The target is a MarR family transcriptional regulator from Halobacteria.

Target sequence: MPNSRRPIAPAEKNVLDHLEAYLEEPGDTDPLTREMAITYLAEQEIRPADARDIIEQLLLKGYLYEVGDEIRIPPRS

Starting antibody Fv, numbered sequentially along each chain: VH: EVQLVQSGAEVKKPGASVKVSCKASGYTFTDYVTHWVRQAPGQGLEWIGGILPAEGIAVYRRKFQGRVTMTADTSTSTVYMELSSLRSEDTAVYYCARRLTGINAYVWGQGTLVTVSS VL: DVQVTQSPSSLSASVGDRVTITCRSSQSLIDIYGKNLLSWYLHKPGKAPQLLIYEGSNRASGVPDRFSGSGSGTDFTLTISSLQPEDFATYYCMQTYRGRFTFGQGTKVEIK

A model of the two together, with the target as the first chain:
Amino acid sequence: MPNSRRPIAPAEKNVLDHLEAYLEEPGDTDPLTREMAITYLAEQEIRPADARDIIEQLLLKGYLYEVGDEIRIPPRS
Amino acid sequence: EVQLVQSGAEVKKPGASVKVSCKASGYTFTDYVTHWVRQAPGQGLEWIGGILPAEGIAVYRRKFQGRVTMTADTSTSTVYMELSSLRSEDTAVYYCARRLTGINAYVWGQGTLVTVSS
Amino acid sequence: DVQVTQSPSSLSASVGDRVTITCRSSQSLIDIYGKNLLSWYLHKPGKAPQLLIYEGSNRASGVPDRFSGSGSGTDFTLTISSLQPEDFATYYCMQTYRGRFTFGQGTKVEIK
Repeated sequence: MPNSRRPIAPAEKNVLDHLEAYLEEPGDTDPLTREMAITYLAEQEIRPADARDIIEQLLLKGYLYEVGDEIRIPPRS
Repeated sequence: EVQLVQSGAEVKKPGASVKVSCKASGYTFTDYVTHWVRQAPGQGLEWIGGILPAEGIAVYRRKFQGRVTMTADTSTSTVYMELSSLRSEDTAVYYCARRLTGINAYVWGQGTLVTVSS
Repeated sequence: DVQVTQSPSSLSASVGDRVTITCRSSQSLIDIYGKNLLSWYLHKPGKAPQLLIYEGSNRASGVPDRFSGSGSGTDFTLTISSLQPEDFATYYCMQTYRGRFTFGQGTKVEIK
């Protein structure tokens, strides 16, 4: 199936790009939790409240998913 | 102008705990991560973790998980780092640091010497 | 974790000398905006680390123009064009990729 996910706003794309960059490092032992993601995004000058809301939207729209408390990005095919 | 002022030097025995404070002034601190870093004698700088007061979030390097607790008091703009079960290798200068607005760089506190000796 | 390695670990120099310190990262430090997440600090015992260079090559406010940073991605250089008496200190590179600090082991610059 072609990607049928809902479109995302520019701010949501920016957060997704940051999280994609965060997750590119292979073999890292520290999982990306929602808390770590919000903390990392704060260091990227994204207000914590905005980061929380955007992560929730990206999860609802299927651009992110969780396994336990760990955030992951679905692969593209 | 952001300034970070830390509590004074501490001397502790092995097995005790220490709580170091870092007071931010000249700026609201709730949306900024306050990082903690230490330097043991003859060693490089080592990141311990960070706290984001606005969300009540603290994240710790795995090495310190279970021994470190970071808290914040928003009414005094003060962050605390508590390290428990102290050992001699925890002897270090402990620094707090916060990101500068608009650039990828940090302002640092003056450091707090913690000495662990029997 | 991203590792950064400084070279040399120490050096001896005279006032007026040109000093070069290198920092190499285990992976690229370029963020999604094309900015290098590497900074250089000067550290003297009993003092807070002092920012010299941010984002690879930008001189921090109030830092003399004898300090310059260059490089990108994995290889970075701090240069002091004419060493002054107040420049004898330990220098650190620092990366902040993923919001976590990793530091070089430091370069101690001593008077010859």

All structures and outcomes here are computed predictions, not experimental measurements.

## VH R99K

The starting design is the first template. What does VH R99K in CDR-H3 do to it?

Prediction: The mutant ranks about the same. Lysine loses arginine's hydrogen bond to the target E43 backbone but still touches E43 and forms the salt bridge with target E45. That hydrogen bond appears dispensable.

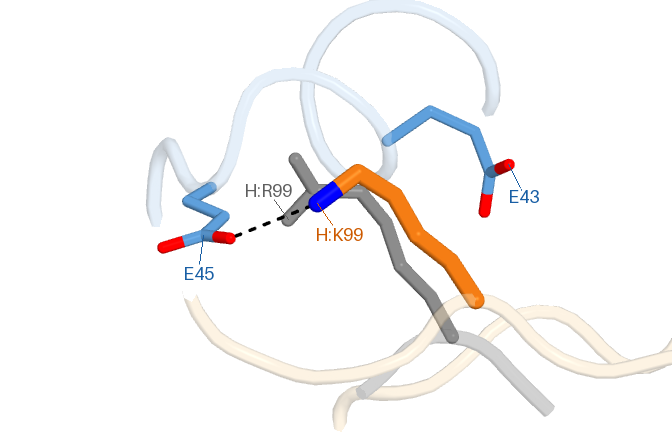
VH R99K beside target E43 and E45, with the old side chain gray, the new one orange and target residues blue. The close-ups each come from a single predicted structure, whose polar contacts are dashed; the discussion ignores those that don't recur across predictions.

## VL R100P

How does the CDR-L3 substitution VL R100P fare?

Prediction: The modelled interface deteriorates. Arginine forms a salt bridge with target D30, whereas proline makes no steady contact. The lost charge may be responsible, or proline may constrain the loop unfavorably.

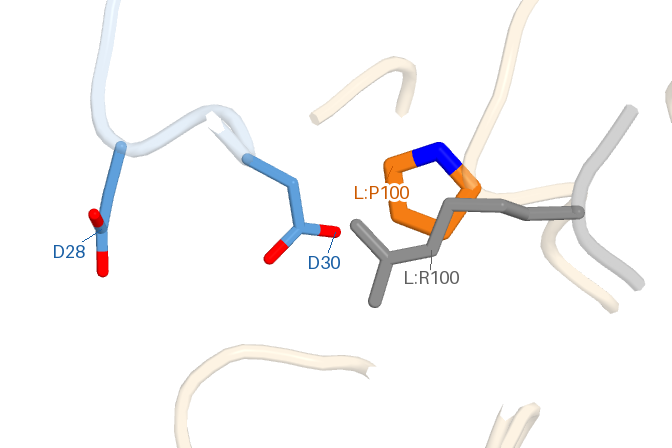
VL R100P with target D28 and D30.

## VL R98Y

In the same loop, what follows from VL R98Y?

Prediction: Predicted affinity is little changed. Tyrosine gives up the salt bridges to target E25 and D28 and the hydrogen bond to the Y22 backbone, but lies against target A21, Y22 and E25. Elsewhere, VH R61 pairs with target D30, while VH D31 and L52 lose contacts. Gains and losses may cancel.

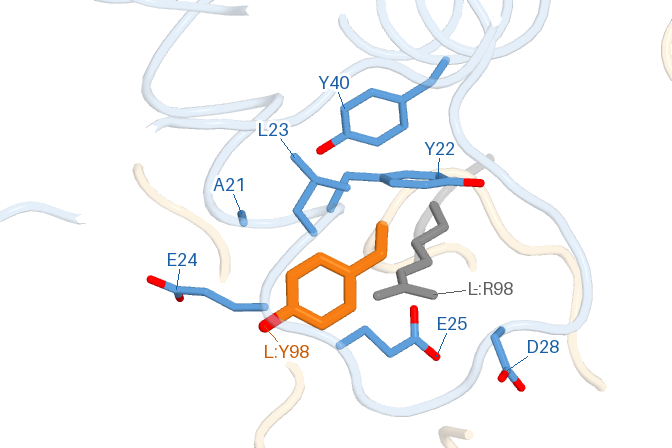
VL R98Y with target A21, Y22, E25 and D28 among its neighbors.

## VH R99G

What if VH R99G removes this CDR-H3 side chain altogether?

Prediction: The mutant ranks level with the template. Glycine only grazes target E43, and the salt bridge to E45 disappears. The pose shifts, bringing VL I32 against target A21, so rearrangement may offset the loss.

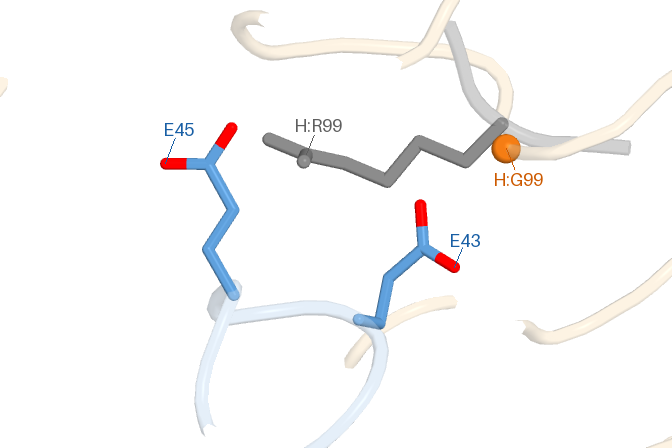
VH R99G near target E43 and E45.

## VH Y106K

How does a positive charge introduced into CDR-H3 by VH Y106K compare?

Prediction: It is about equal by the score. Tyrosine rests against target E43 and hydrogen-bonds to it, while lysine finds no steady partner. The pose shifts here too, and the contacts do not clearly explain the tolerance.

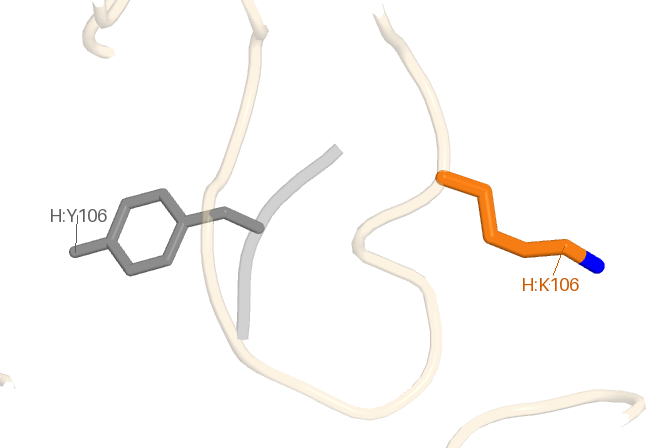
VH Y106K, with the old binder laid onto the new pose and no target residue close enough to draw.

## VH I57R

What does a positive charge do in CDR-H2, through VH I57R?

Prediction: Predicted affinity is higher, and this mutant becomes the template. Isoleucine touches target E35 and I38 on a helix. Arginine leaves I38 but adds a salt bridge with E35, a plausible source of the gain. Meanwhile, VH E55 trades its contact with target P48 for I38.

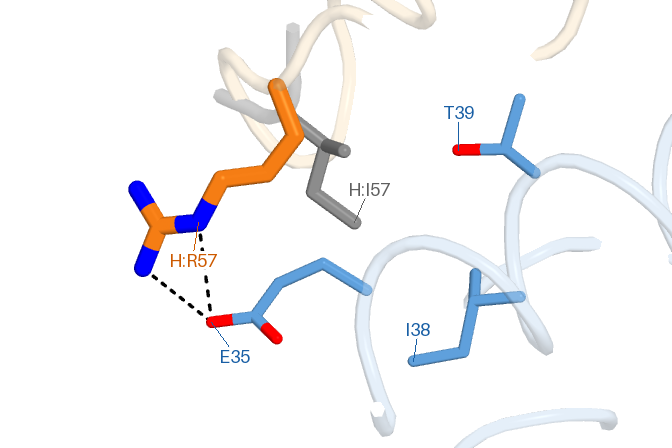
VH I57R beside target E35, I38 and T39.

## VH R99S

On this template, what is the effect of VH R99S?

Prediction: The mutant is expected to be a weaker binder. Serine scarcely reaches target E43 and loses the salt bridge to E45. Since glycine is tolerated on the earlier template, lost charge alone cannot explain this. The different template or glycine's shifted pose may matter.

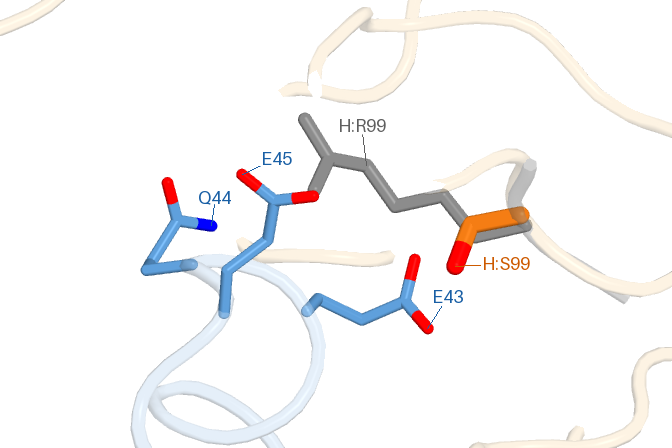
VH R99S with target E43, Q44 and E45.

## VH R57F

What happens when VH R57F replaces the new arginine with an aromatic ring?

Prediction: The modelled interface improves, and F57 is carried forward. Phenylalanine forfeits the salt bridge but stays against target E35 and reaches M36, whose nonpolar side chain suits a ring. Such packing may be worth more than charge here, although VL Q27 and Y97 also gain hydrogen bonds to target E25.

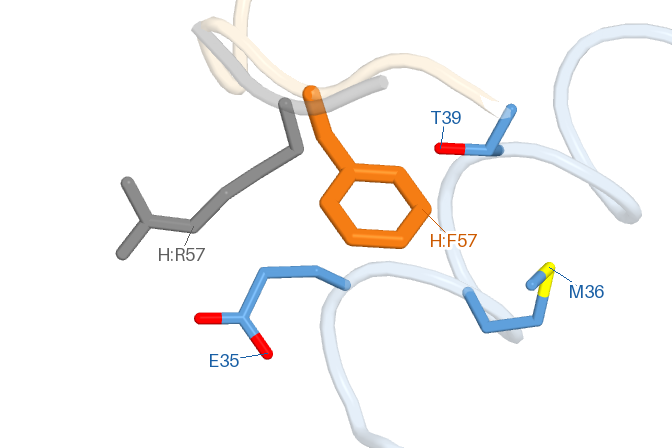
VH R57F beside target E35, M36 and T39.

## VL Y97W

How does a larger ring in CDR-L3, VL Y97W, perform?

Prediction: The ranking is essentially unchanged. Tyrosine touches and hydrogen-bonds to target E25, whereas tryptophan merely brushes target A21. This suggests that tyrosine's contact contributes little.

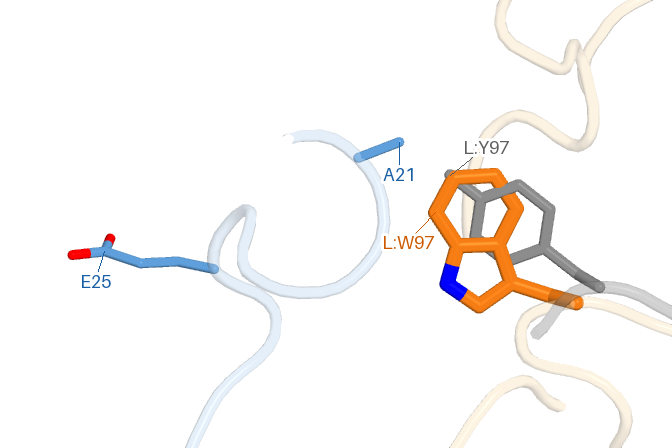
VL Y97W near target A21 and E25.

## VH L52I

What comes of exchanging isomers in CDR-H2 with VH L52I?

Prediction: The mutant ranks worse. Leucine nestles among target I38, T39, A42 and P48, while isoleucine misses A42. Neighboring contacts also rearrange, with VH F57 losing target M36 and VH A54 losing P48. Branching closer to the backbone probably fits this surface less well.

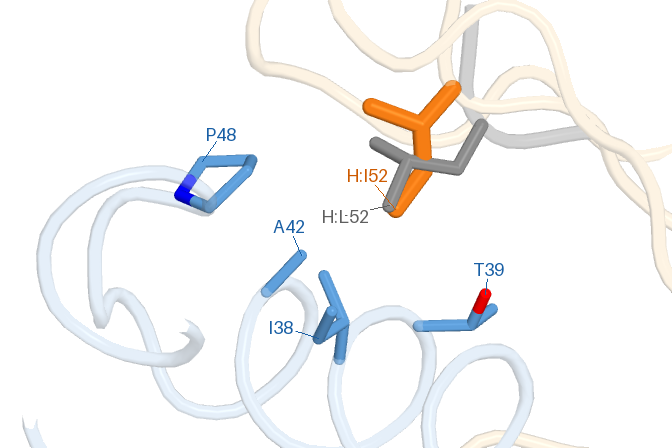
VH L52I with target I38, T39, A42 and P48.

## VH T101S

What if VH T101S trims a methyl group from CDR-H3?

Prediction: Predicted affinity holds steady. Either residue has only a glancing contact with target E45. VL Y97 lets go of target E25, again suggesting that this interaction is minor.

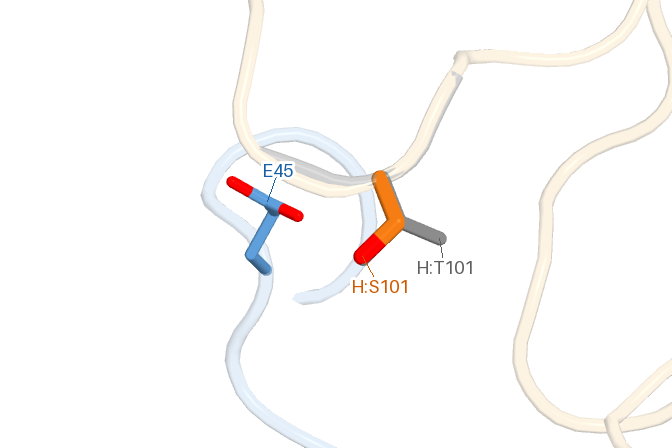
VH T101S near target E45.

## VH R99K with F57

How does VH R99K behave now that the template carries VH F57?

Prediction: The two are comparable by the score. As before, lysine keeps the salt bridge with target E45 and contact with E43, but drops the backbone hydrogen bond. Either long, basic side chain seems to serve.

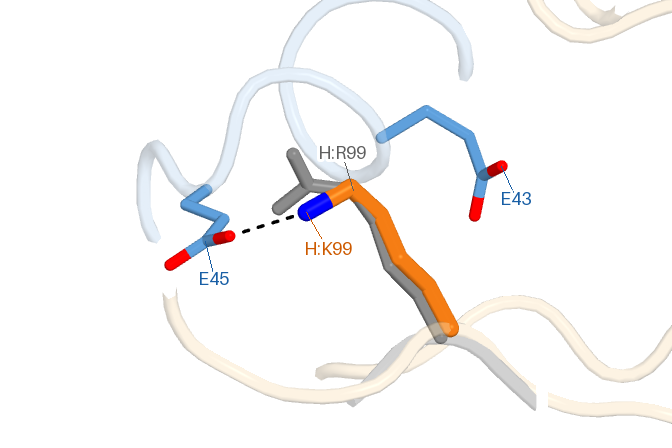
VH R99K beside target E43 and E45.

## VL Y33N

In CDR-L1, what results from VL Y33N?

Prediction: The modelled interface is about as good. Tyrosine hydrogen-bonds to target N14 and H18 and leans on H18, which the shorter asparagine hardly reaches. These bonds may add little because water can also satisfy the polar groups.

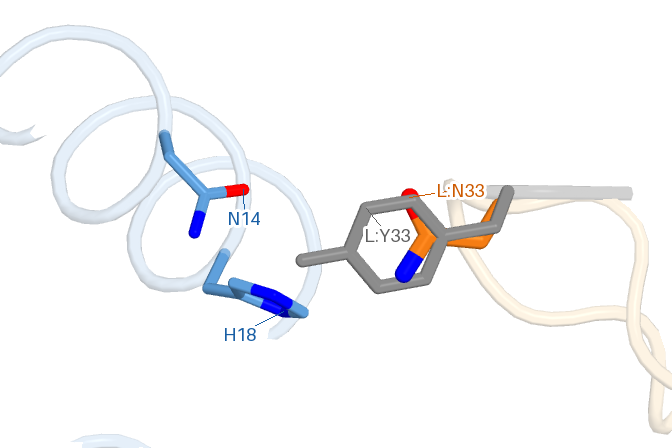
VL Y33N with target N14 and H18.

## VH A54V

What does extra bulk in CDR-H2 do in VH A54V?

Prediction: The mutant is expected to bind about as strongly. Alanine and valine both sit against target P48, and the added methyl groups find no new partner.

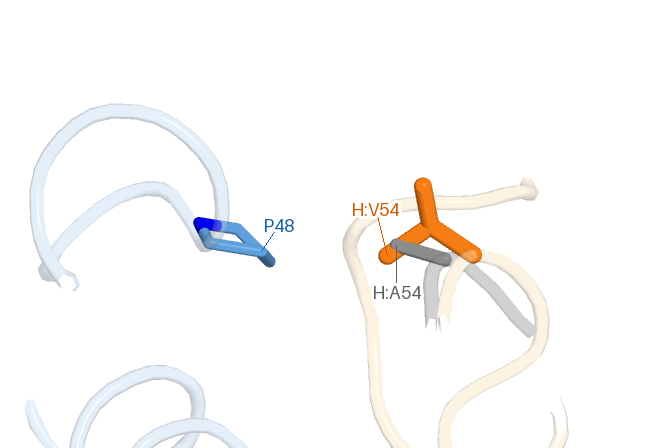
VH A54V beside target P48.

## VH E55I

Next door, how does swapping an acid for a hydrophobic residue, VH E55I, turn out?

Prediction: The mutant is superior by the score and becomes the template. Glutamate touches target I38 and forms a salt bridge with R52. Isoleucine loses that bridge but lies against both I38 and target E35. An uncharged side chain may sit more comfortably beside acidic E35. The salt bridge from VL R100 to target D30, absent from the preceding template, returns and may also contribute.

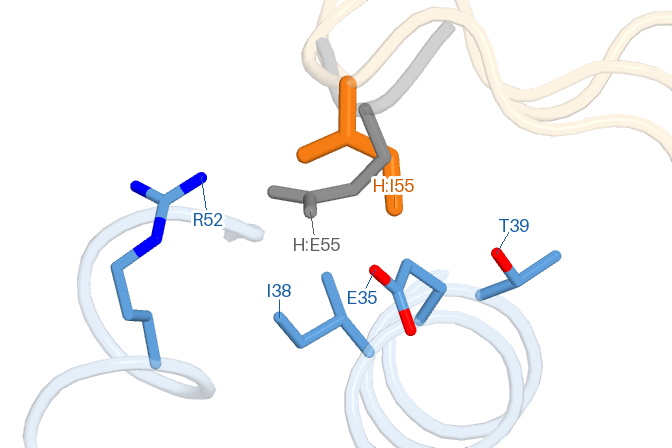
VH E55I with target E35, I38, T39 and R52.

## VH T101P

What if VH T101P restricts the CDR-H3 backbone?

Prediction: The ranking stays much the same. Like threonine, proline only skims target E45, and the loop apparently accommodates it.

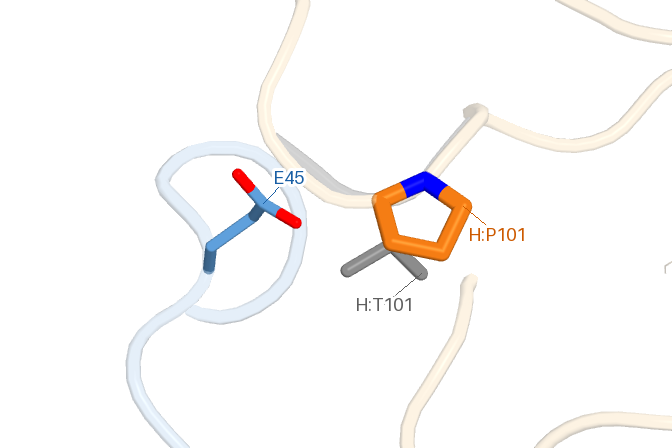
VH T101P near target E45.

## VH D31N

What is the effect of neutralizing a CDR-H1 charge with VH D31N?

Prediction: Predicted affinity is similar. Asparagine keeps aspartate's contact with target P48 but loses the salt bridge with R47, which therefore seems to add little.

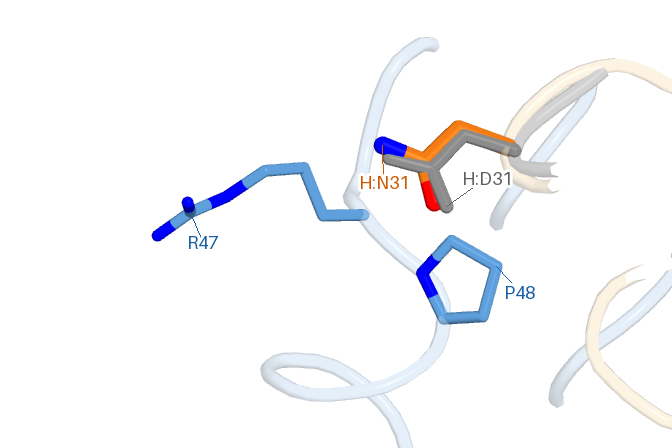
VH D31N beside target R47 and P48.

## What the predictions favor

The best design carries VH E55I and VH I57F, the latter reached by way of arginine, and ranks far better than the start.

Its sequence: VH: EVQLVQSGAEVKKPGASVKVSCKASGYTFTDYVTHWVRQAPGQGLEWIGGILPAIGFAVYRRKFQGRVTMTADTSTSTVYMELSSLRSEDTAVYYCARRLTGINAYVWGQGTLVTVSS VL: DVQVTQSPSSLSASVGDRVTITCRSSQSLIDIYGKNLLSWYLHKPGKAPQLLIYEGSNRASGVPDRFSGSGSGTDFTLTISSLQPEDFATYYCMQTYRGRFTFGQGTKVEIK

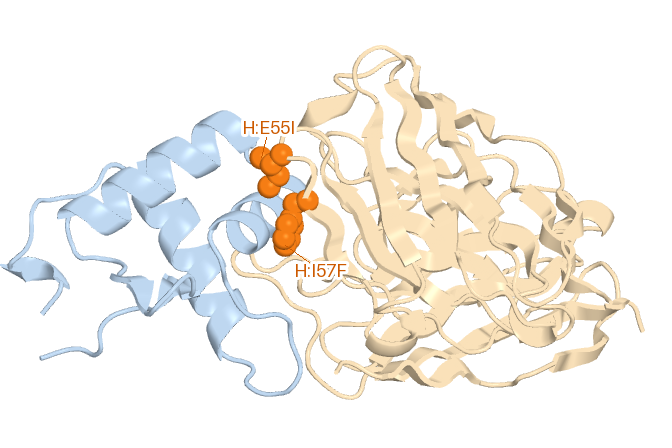
The whole final complex, with the target pale blue, the binder pale orange and side chains that differ from the start as orange spheres.

Although this site is rich in acidic residues, the predictions favor a hydrophobic CDR-H2 along the target helix from E35 to A42. That means leucine at VH 52 against target I38, T39, A42 and nearby P48, isoleucine at VH 55 against E35 and I38, and phenylalanine at VH 57 against E35 and M36.

Around this patch, they favor arginine at VL 100 facing target D30, and arginine or lysine at VH 99 facing target E45. VH H35 and Y106 hydrogen-bond to target E43, though H35 is untested and Y106 tolerates lysine with a shifted pose. The substitutions tried at VH 31, 54 and 101 and at VL 33, 97 and 98 make little difference. The predictions argue against isoleucine at VH 52, serine at VH 99 and proline at VL 100.